# Nanobody design against a Parcubacteria Nudix hydrolase domain-containing protein

Target sequence: MITPSLSDLDQIRNAGFRPQIVGCLLADKKILFVYKKEHELWQLPQGGIDNKETLEQAFFREMAEELGAELVISISKELQVVGEDEMKFSAAKQGSRELKNDAGKEIFMVGKKYFFVAVQVKAEVFDLANSEFNDFEWSTFEEAEKLCKKIYQHEKKRVTLKALGQLQTSGLL

Starting nanobody, numbered sequentially along the chain: QVQLQESGGGLVQAGGSLRLSCAVSGITVSTADMYWYRQAPGKQRELVAIILDFGLTIYADSAKGRFTISRDNTKNTVYLQMDNLKPEDTAVYYCNAEYGGVNYWGQGTQVTVSS

The two are predicted to dock like this:
């Protein structure tokens, strides 16, 4: 039982964490990584789960927004949550970002709660022109580990490596 | 037997509006992913809008802010409301349903936008 309900997601907000999805888009045992030159950052596509939004709804909304509507056609509807992790902000950053629960109450935000969401994608040409990213790679597990070593932000590297480990343990990557 | 029938196309002046309908039989629209595509002469068919079976709508960049996909489950019909039409929107518009791994297509309806 690792797919959170709407109530589970709101309890996460009440505990001070913004729930997030991490998109693990898989084709032929390769995972999609994207690159944003502005931050010199390779990452898995990801985004927040909005209030009163299911994990499935958030996943498809974020993938369409970040990667373009045409990619959505290629994504299987069979989502699998393969793991989770959380990250607490440093004390200096806690409370600096807005977080509200489903009732509209302001919550002191202390971190993020990540859900690693795996889906199969048909091997189709990914069109950067419709995305917010500057480059991409369909990576084997070994290639993805090398990309993760380039992530200079310690917690982002740790969370991304945990996602890769969960995928390998599940036989997906 | 699944059938899709588009209607509502026609000739309209730039800046005008049209509402396309896709009447569906043989399946329930709320159990399928429903799509609008269009094809201009000499061009490849392109995605316009999606309504997924759980209700999420997704739009191609060319349609955002001007077009709205919706469905009426009591009439088993999908709509495409097209506002602020431009000559570049001139195309045959096709309804498509994905159900059980199979794609079903309508015959298309012509939309022509004049200056």
């Amino acid at each position: 039982m690792i797919t959170p309900s709407l109530s589970d997601l709101d309890q996460i907000r009440n505990a001070g964490f913004r729930p997030q999805i991490v998109g693990c888009l898989l084709a032929d045992k390769k995972i999609l990584f994207v690159y944003k030159k502005e931050h010199e950052l390779w990452q898995l596509p990801q985004g927040g789960i909005d209030n009163k939004e299911t994990l499935e709804q958030a996943f498809f909304r974020e993938m369409a927004e970040e990667l373009g509507a045409e990619l959505v056609i290629s994504i299987s509807k069979e989502l699998q949550v393969v793991g989770e992790d959380e990250m607490k902000f440093s004390a200096a950053k806690q409370g600096s970002r807005e977080l509200k629960n489903d009732a509209g109450k302001e919550i002191f935000m202390v971190g993020k709660k990540y859900f690693f969401v795996a889906v199969q994608v048909k091997a189709e040409v990914f069109d950067l022109a419709n995305s917010e990213f500057n480059d991409f790679e369909w990576s084997t597990f070994e290639e993805a580990e090398k990309l993760c070593k380039k992530i200079y932000q310690h917690e982002k590297k740790r969370v991304t490596l945990k996602a890769l480990g969960q995928l390998q343990t599940s036989g997906l990557l | 037997q699944v059938q899709l029938q588009e209607s509502g196309g026609g000739l309209v002046q730039a800046g005008g509006s049209l509402r396309l309908s896709c009447a569906v039989s043989g399946i329930t629209v709320s159990t399928a992913d429903m799509y609008w595509y269009r094809q201009a002469p000499g061009k490849q068919r392109e995605l316009v809008a999606i309504i997924l079976d759980f209700g999420l709508t997704i739009y191609a960049d060319s349609a955002k802010g001007r077009f709205t996909i919706s469905r009426d489950n009591t009439k088993n019909t999908v709509y495409l409301q097209m506002d602020n039409l431009k000559p570049e929107d001139t195309a045959v518009y096709y309804c498509n349903a994905e159900y059980g791994g199979v794609n079903y297509w309508g015959q298309g309806t012509q939309v022509t936008v004049s200056s």

All structures and outcomes below are a model's predictions, and none has been measured.

## CDR2 and the helical face

The first candidate made the swap Phe54→Tyr in the binder's CDR2, where the phenylalanine lay against the target's Glu56, Gln57 and Phe60. This variant would presumably bind far more weakly than the starting design. It could not be docked reliably, perhaps because the site had no room for an added hydroxyl.

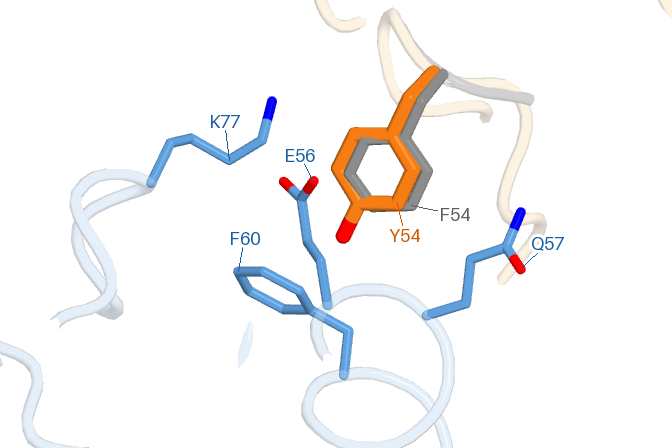
Phe54→Tyr laid onto the earlier pose, with the old side chain gray, the new one orange, and target Glu56, Gln57, Phe60 and Lys77 blue. Throughout, dashed lines are the polar contacts of just the one model drawn; some don't hold up in repeat predictions, and the text doesn't count them.

Ile50→Phe came together with Ile58→Val. Ile50 had grazed target Ala69, Val72 and Ile73, while Ile58 rested on Ala64, Ala69 and Val72. Relative to the start, the pair weakened the predicted association. The pose became uncertain, and either crowding at 50 or lost nonpolar surface at 58 could have been responsible.

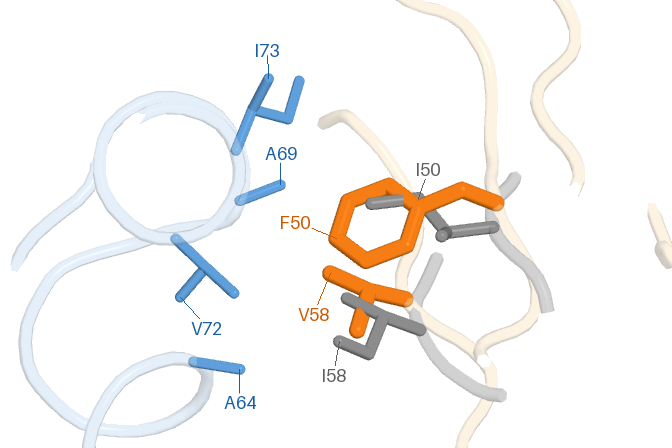
Ile50→Phe and Ile58→Val with target Ala64, Ala69, Val72 and Ile73.

Leu52→Phe replaced a leucine that leaned on target Phe60. The predicted result was a neutral change, and the swap was not kept. The ring reached Val72 and Lys77 as well as Phe60, but the wider contact brought no evident gain.

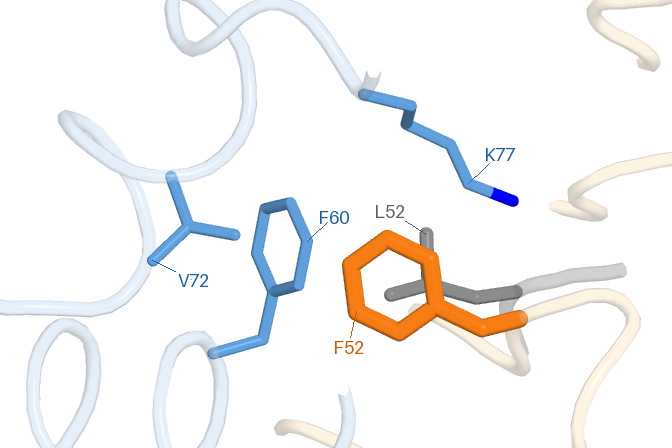
Leu52→Phe with target Phe60, Val72 and Lys77.

Phe54→Leu removed the ring beside target Glu56, Gln57 and Phe60. With it, modelled binding weakened. No dependable pose emerged, suggesting that nonpolar character alone was not enough here.

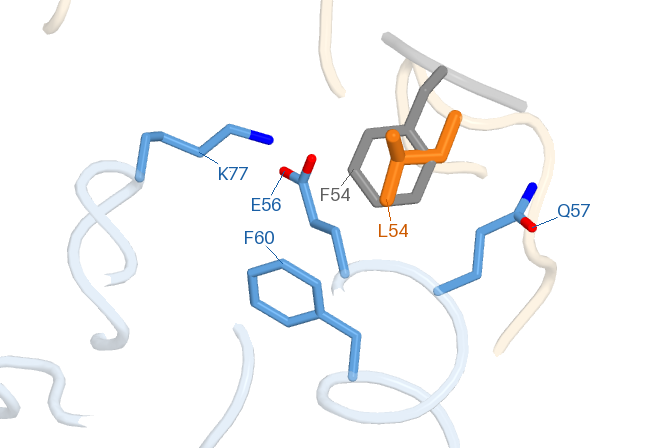
Phe54→Leu with target Glu56, Gln57, Phe60 and Lys77.

Phe54→Ile replaced the same ring with leucine's isomer. This variant was expected to bind more strongly than the start, and it became the best design so far. Ile54 gave up target Phe60 but stayed against Glu56 and Gln57, gaining a backbone hydrogen bond to Gln57. Branching close to the backbone, combined with enough length, may have seated the loop better.

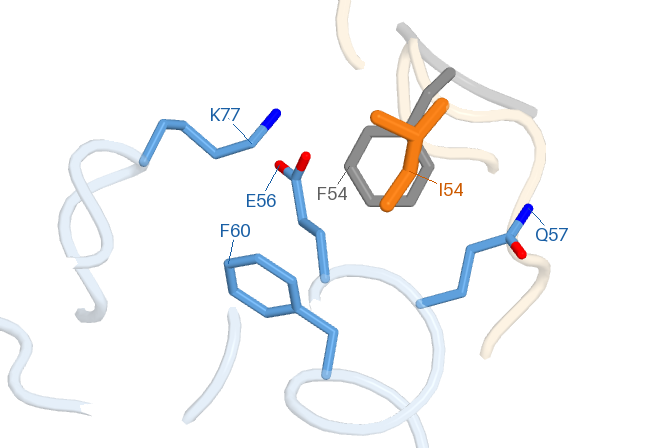
Phe54→Ile with target Glu56, Gln57, Phe60 and Lys77.

Ile54→Arg put a charge where isoleucine had met target Glu56 and Gln57. Relative to the best design so far, it greatly weakened the predicted association. Its placement was unresolved. Despite the nearby glutamate, a long, flexible cation was probably a poor substitute for compact packing.

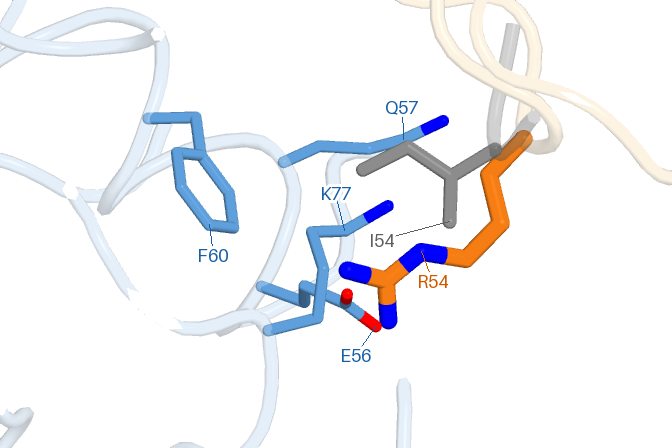
Ile54→Arg laid onto the earlier pose, with target Glu56, Gln57, Phe60 and Lys77.

## Around the target's Lys77 and Phe60

Asp33→Glu lengthened a CDR1 acid that formed a salt bridge with target Lys77. The prediction was a large setback, with no trustworthy pose. Since the charge was preserved, the bridge likely depended on aspartate's shorter reach.

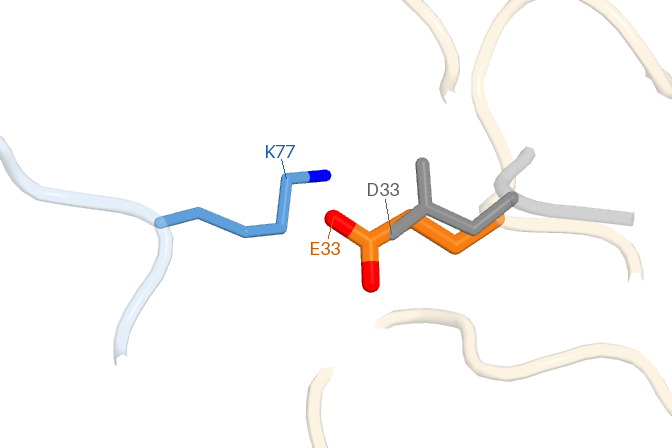
Asp33→Glu with target Lys77.

Leu56→Phe enlarged a CDR2 side chain that sat against target Phe60 and Arg61. With this swap, computed binding weakened sharply. The model settled on no clear arrangement, possibly because a rigid ring could not fit where leucine had.

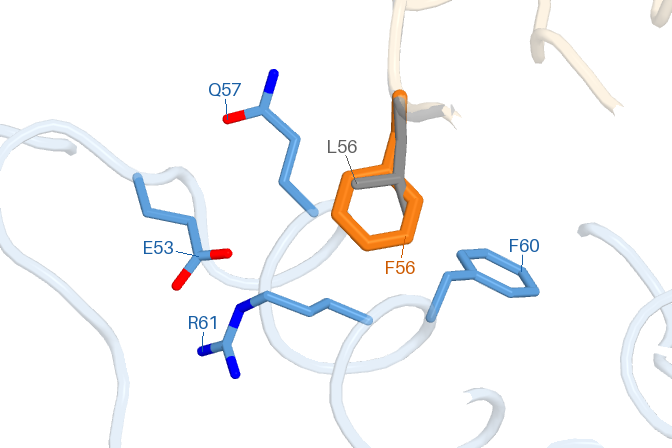
Leu56→Phe laid onto the earlier pose, with target Glu53, Gln57, Phe60 and Arg61.

Leu56→Tyr offered the same target residues, Phe60 and Arg61, a ring with a polar tip. This variant would presumably bind far more weakly than the best design so far. It too lacked a reliable pose, so both aromatic swaps pointed to a limit on size or shape.

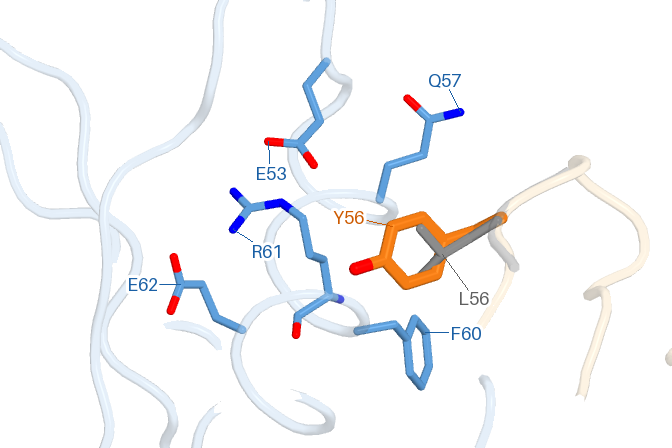
Leu56→Tyr laid onto the earlier pose, with target Glu53, Gln57, Phe60, Arg61 and Glu62.

Asp33→Tyr replaced the acid paired with target Lys77. It greatly weakened the modelled association and left the docking uncertain. Tyrosine lacked the charge and, like glutamate, was larger than aspartate, which suggested a need for a short acid.

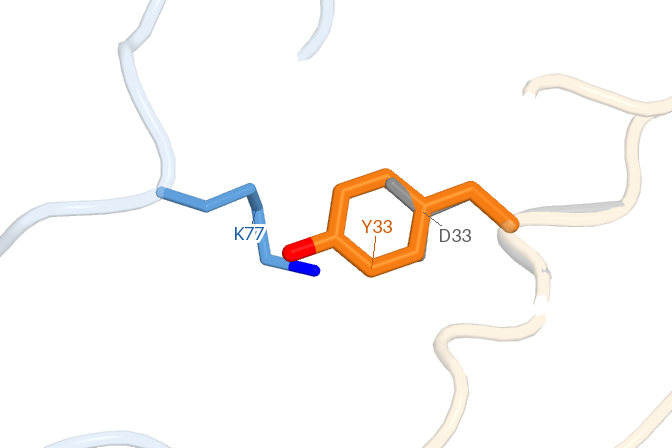
Asp33→Tyr laid onto the earlier pose, with target Lys77.

The next candidate combined Thr28→Ser, at a CDR1 position without a stable target contact, and Leu52→Phe, beside target Phe60. The pair was a large predicted setback, with no credible pose. Phe52 had been neutral earlier, but both Ser28 and the retained Ile54 now differed, so the cause could not be isolated.

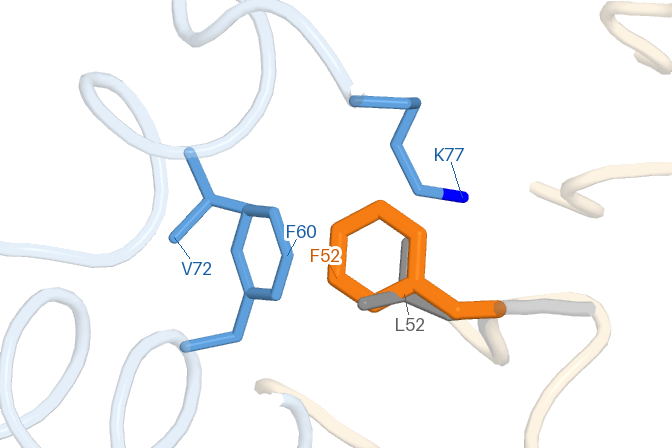
Leu52→Phe laid onto the earlier pose, with target Phe60, Val72 and Lys77.

## The hydrophobic patch around the target's Val72

Ile50→Leu moved the branch point of a side chain that now rested on target Val72. With it, predicted binding fell steeply and the pose became doubtful. The two residues are the same size, so shape was the likely issue.

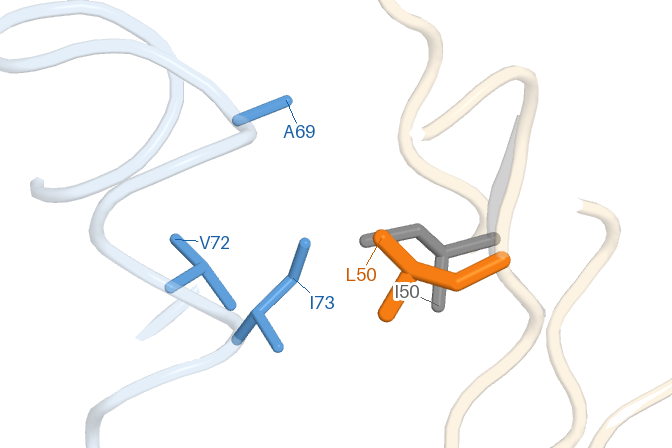
Ile50→Leu with target Ala69, Val72 and Ile73.

Ile50→Val shortened that same neighbor of target Val72, while Tyr59→Lys replaced a binder ring that only brushed Ala69. The variant was expected to bind far more weakly than the best design so far. It could not be placed with confidence. Reduced packing at 50 was a plausible cause, but so was the new charge at 59.

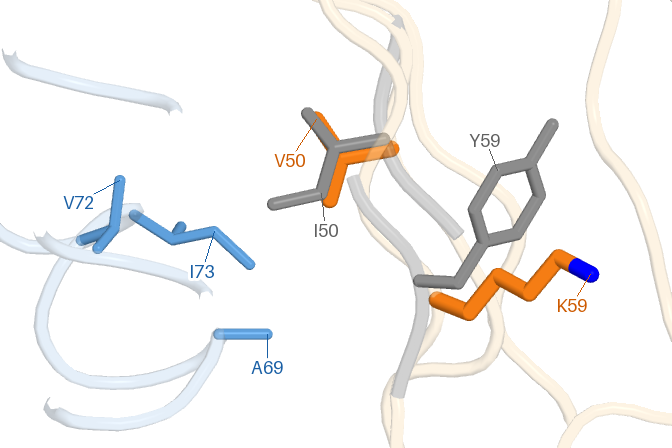
Ile50→Val and Tyr59→Lys with target Ala69, Val72 and Ile73.

## The CDR2 turn and CDR3

Leu52→Met exchanged the leucine against target Phe60 for an unbranched side chain. It strengthened the predicted association and was carried forward with Ile54. Met52 kept Phe60 and also reached Lys77. Phenylalanine had reached that lysine without benefit, so methionine's flexibility may have mattered more than the added contact itself.

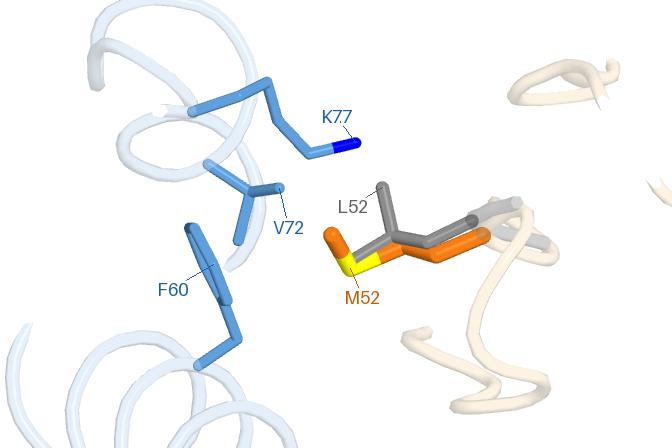
Leu52→Met with target Phe60, Val72 and Lys77.

Ile54→Val trimmed one carbon from the residue that met target Glu56 and Gln57 and hydrogen-bonded to the latter through the backbone. The computed result was a large setback. Valine only skimmed those residues, and the hydrogen bond was gone. It kept isoleucine's branching but apparently lacked the necessary length.

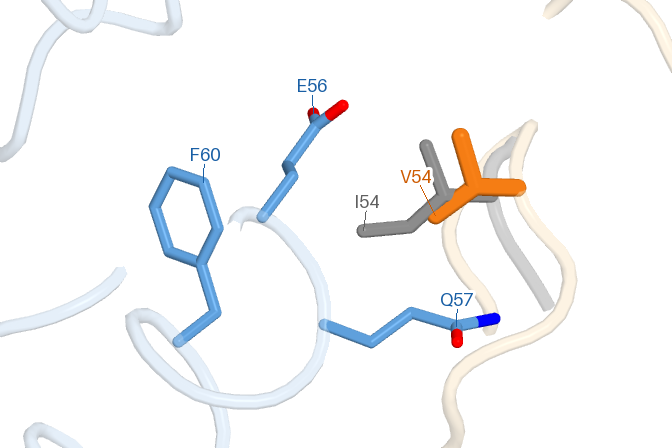
Ile54→Val with target Glu56, Gln57 and Phe60.

Asp53→Ser removed a CDR2 salt bridge to target Lys77, and the accompanying Gly101→Lys changed a CDR3 position with no lasting target contact. With the pair, predicted binding improved, and both swaps were kept. Neither new residue held a consistent contact, but binder Glu98 gained a salt bridge to Lys77 and binder Asp61 a hydrogen bond to target Asn130. The benefit may have been indirect, and neither swap could be credited alone.

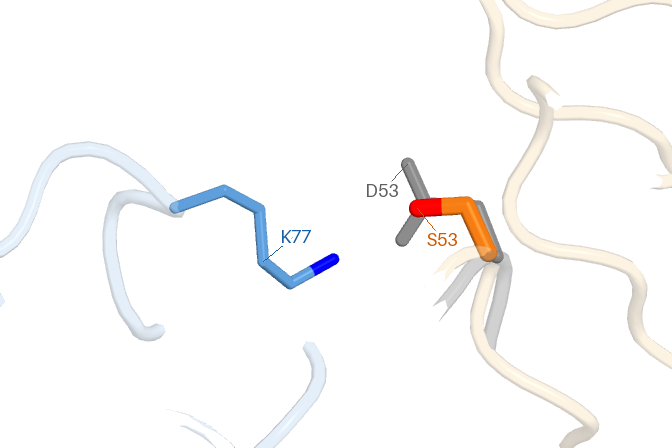
Asp53→Ser with target Lys77.

Gly55→Asp added an acid at a CDR2 position that had made no regular contact with the target. This variant was expected to bind more strongly than the best design so far, and it replaced that design. Asp55 only grazed target Gln57, and binder Asp61 lost its hydrogen bond to Asn130, so the contacts did not explain the gain.

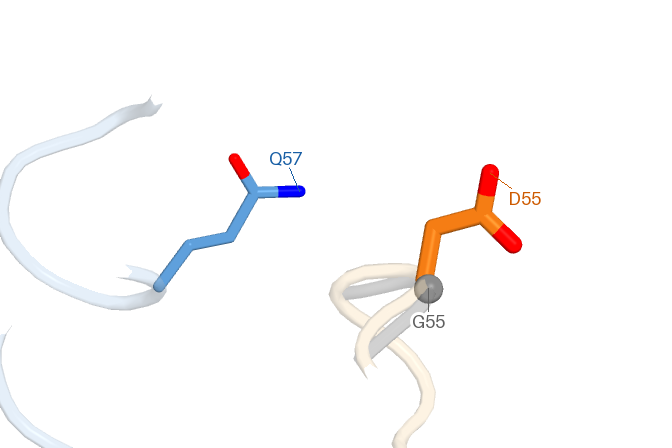
Gly55→Asp with target Gln57.

## The interface as a whole

The best design overall carried Leu52→Met, Asp53→Ser, Phe54→Ile, Gly55→Asp and Gly101→Lys. Its interface was modelled with confidence, and its predicted binding was far better than the start's.

Final sequence: QVQLQESGGGLVQAGGSLRLSCAVSGITVSTADMYWYRQAPGKQRELVAIIMSIDLTIYADSAKGRFTISRDNTKNTVYLQMDNLKPEDTAVYYCNAEYGKVNYWGQGTQVTVSS

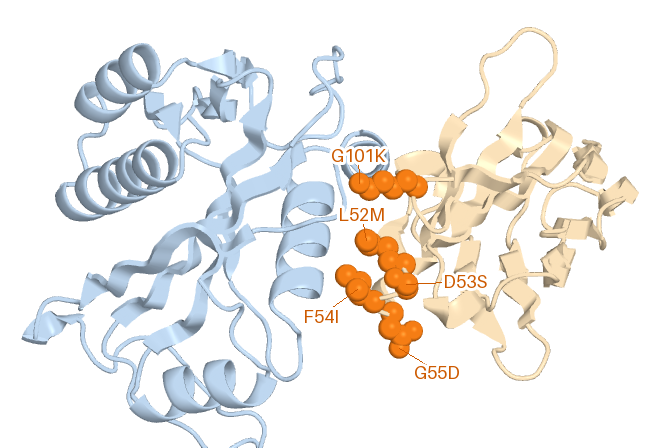
The final complex, with the target pale blue, the binder pale orange and side chains differing from the start as orange spheres.

The predictions favored closely fitted aliphatic side chains along the target's helices. Binder Ile54 lay against Glu56 and Gln57, with a backbone hydrogen bond to Gln57, while flexible Met52 spanned Phe60 and Lys77, and Leu56 covered Phe60 and Arg61. Binder Ile50 and Ile58 shared the patch formed by Ala64, Ala69 and Val72. In the framework, Leu47 met target Ala69, Glu70 and Ile73, Tyr37 met Ile73, and Asp61 rested against Asn130, though none of these binder positions was varied.

The modelled polar anchor was target Lys77, held by salt bridges from binder Asp33 and Glu98 and a hydrogen bond from Tyr35. A short acid was preferred at 33, whereas the acid at 53 was dispensable, at least alongside Lys101. In the final model, that binder lysine formed a salt bridge with target Glu78.

The predictions argued against aromatic rings at binder position 56, against glutamate or tyrosine at 33, and against every tested alternative to isoleucine at 54. They also favored leaving Ile50 alone. Even swaps as conservative as Asp33→Glu, Ile50→Leu and Ile54→Val carried large predicted costs, so this target appeared to want side chains matched in length and branching as well as in chemistry.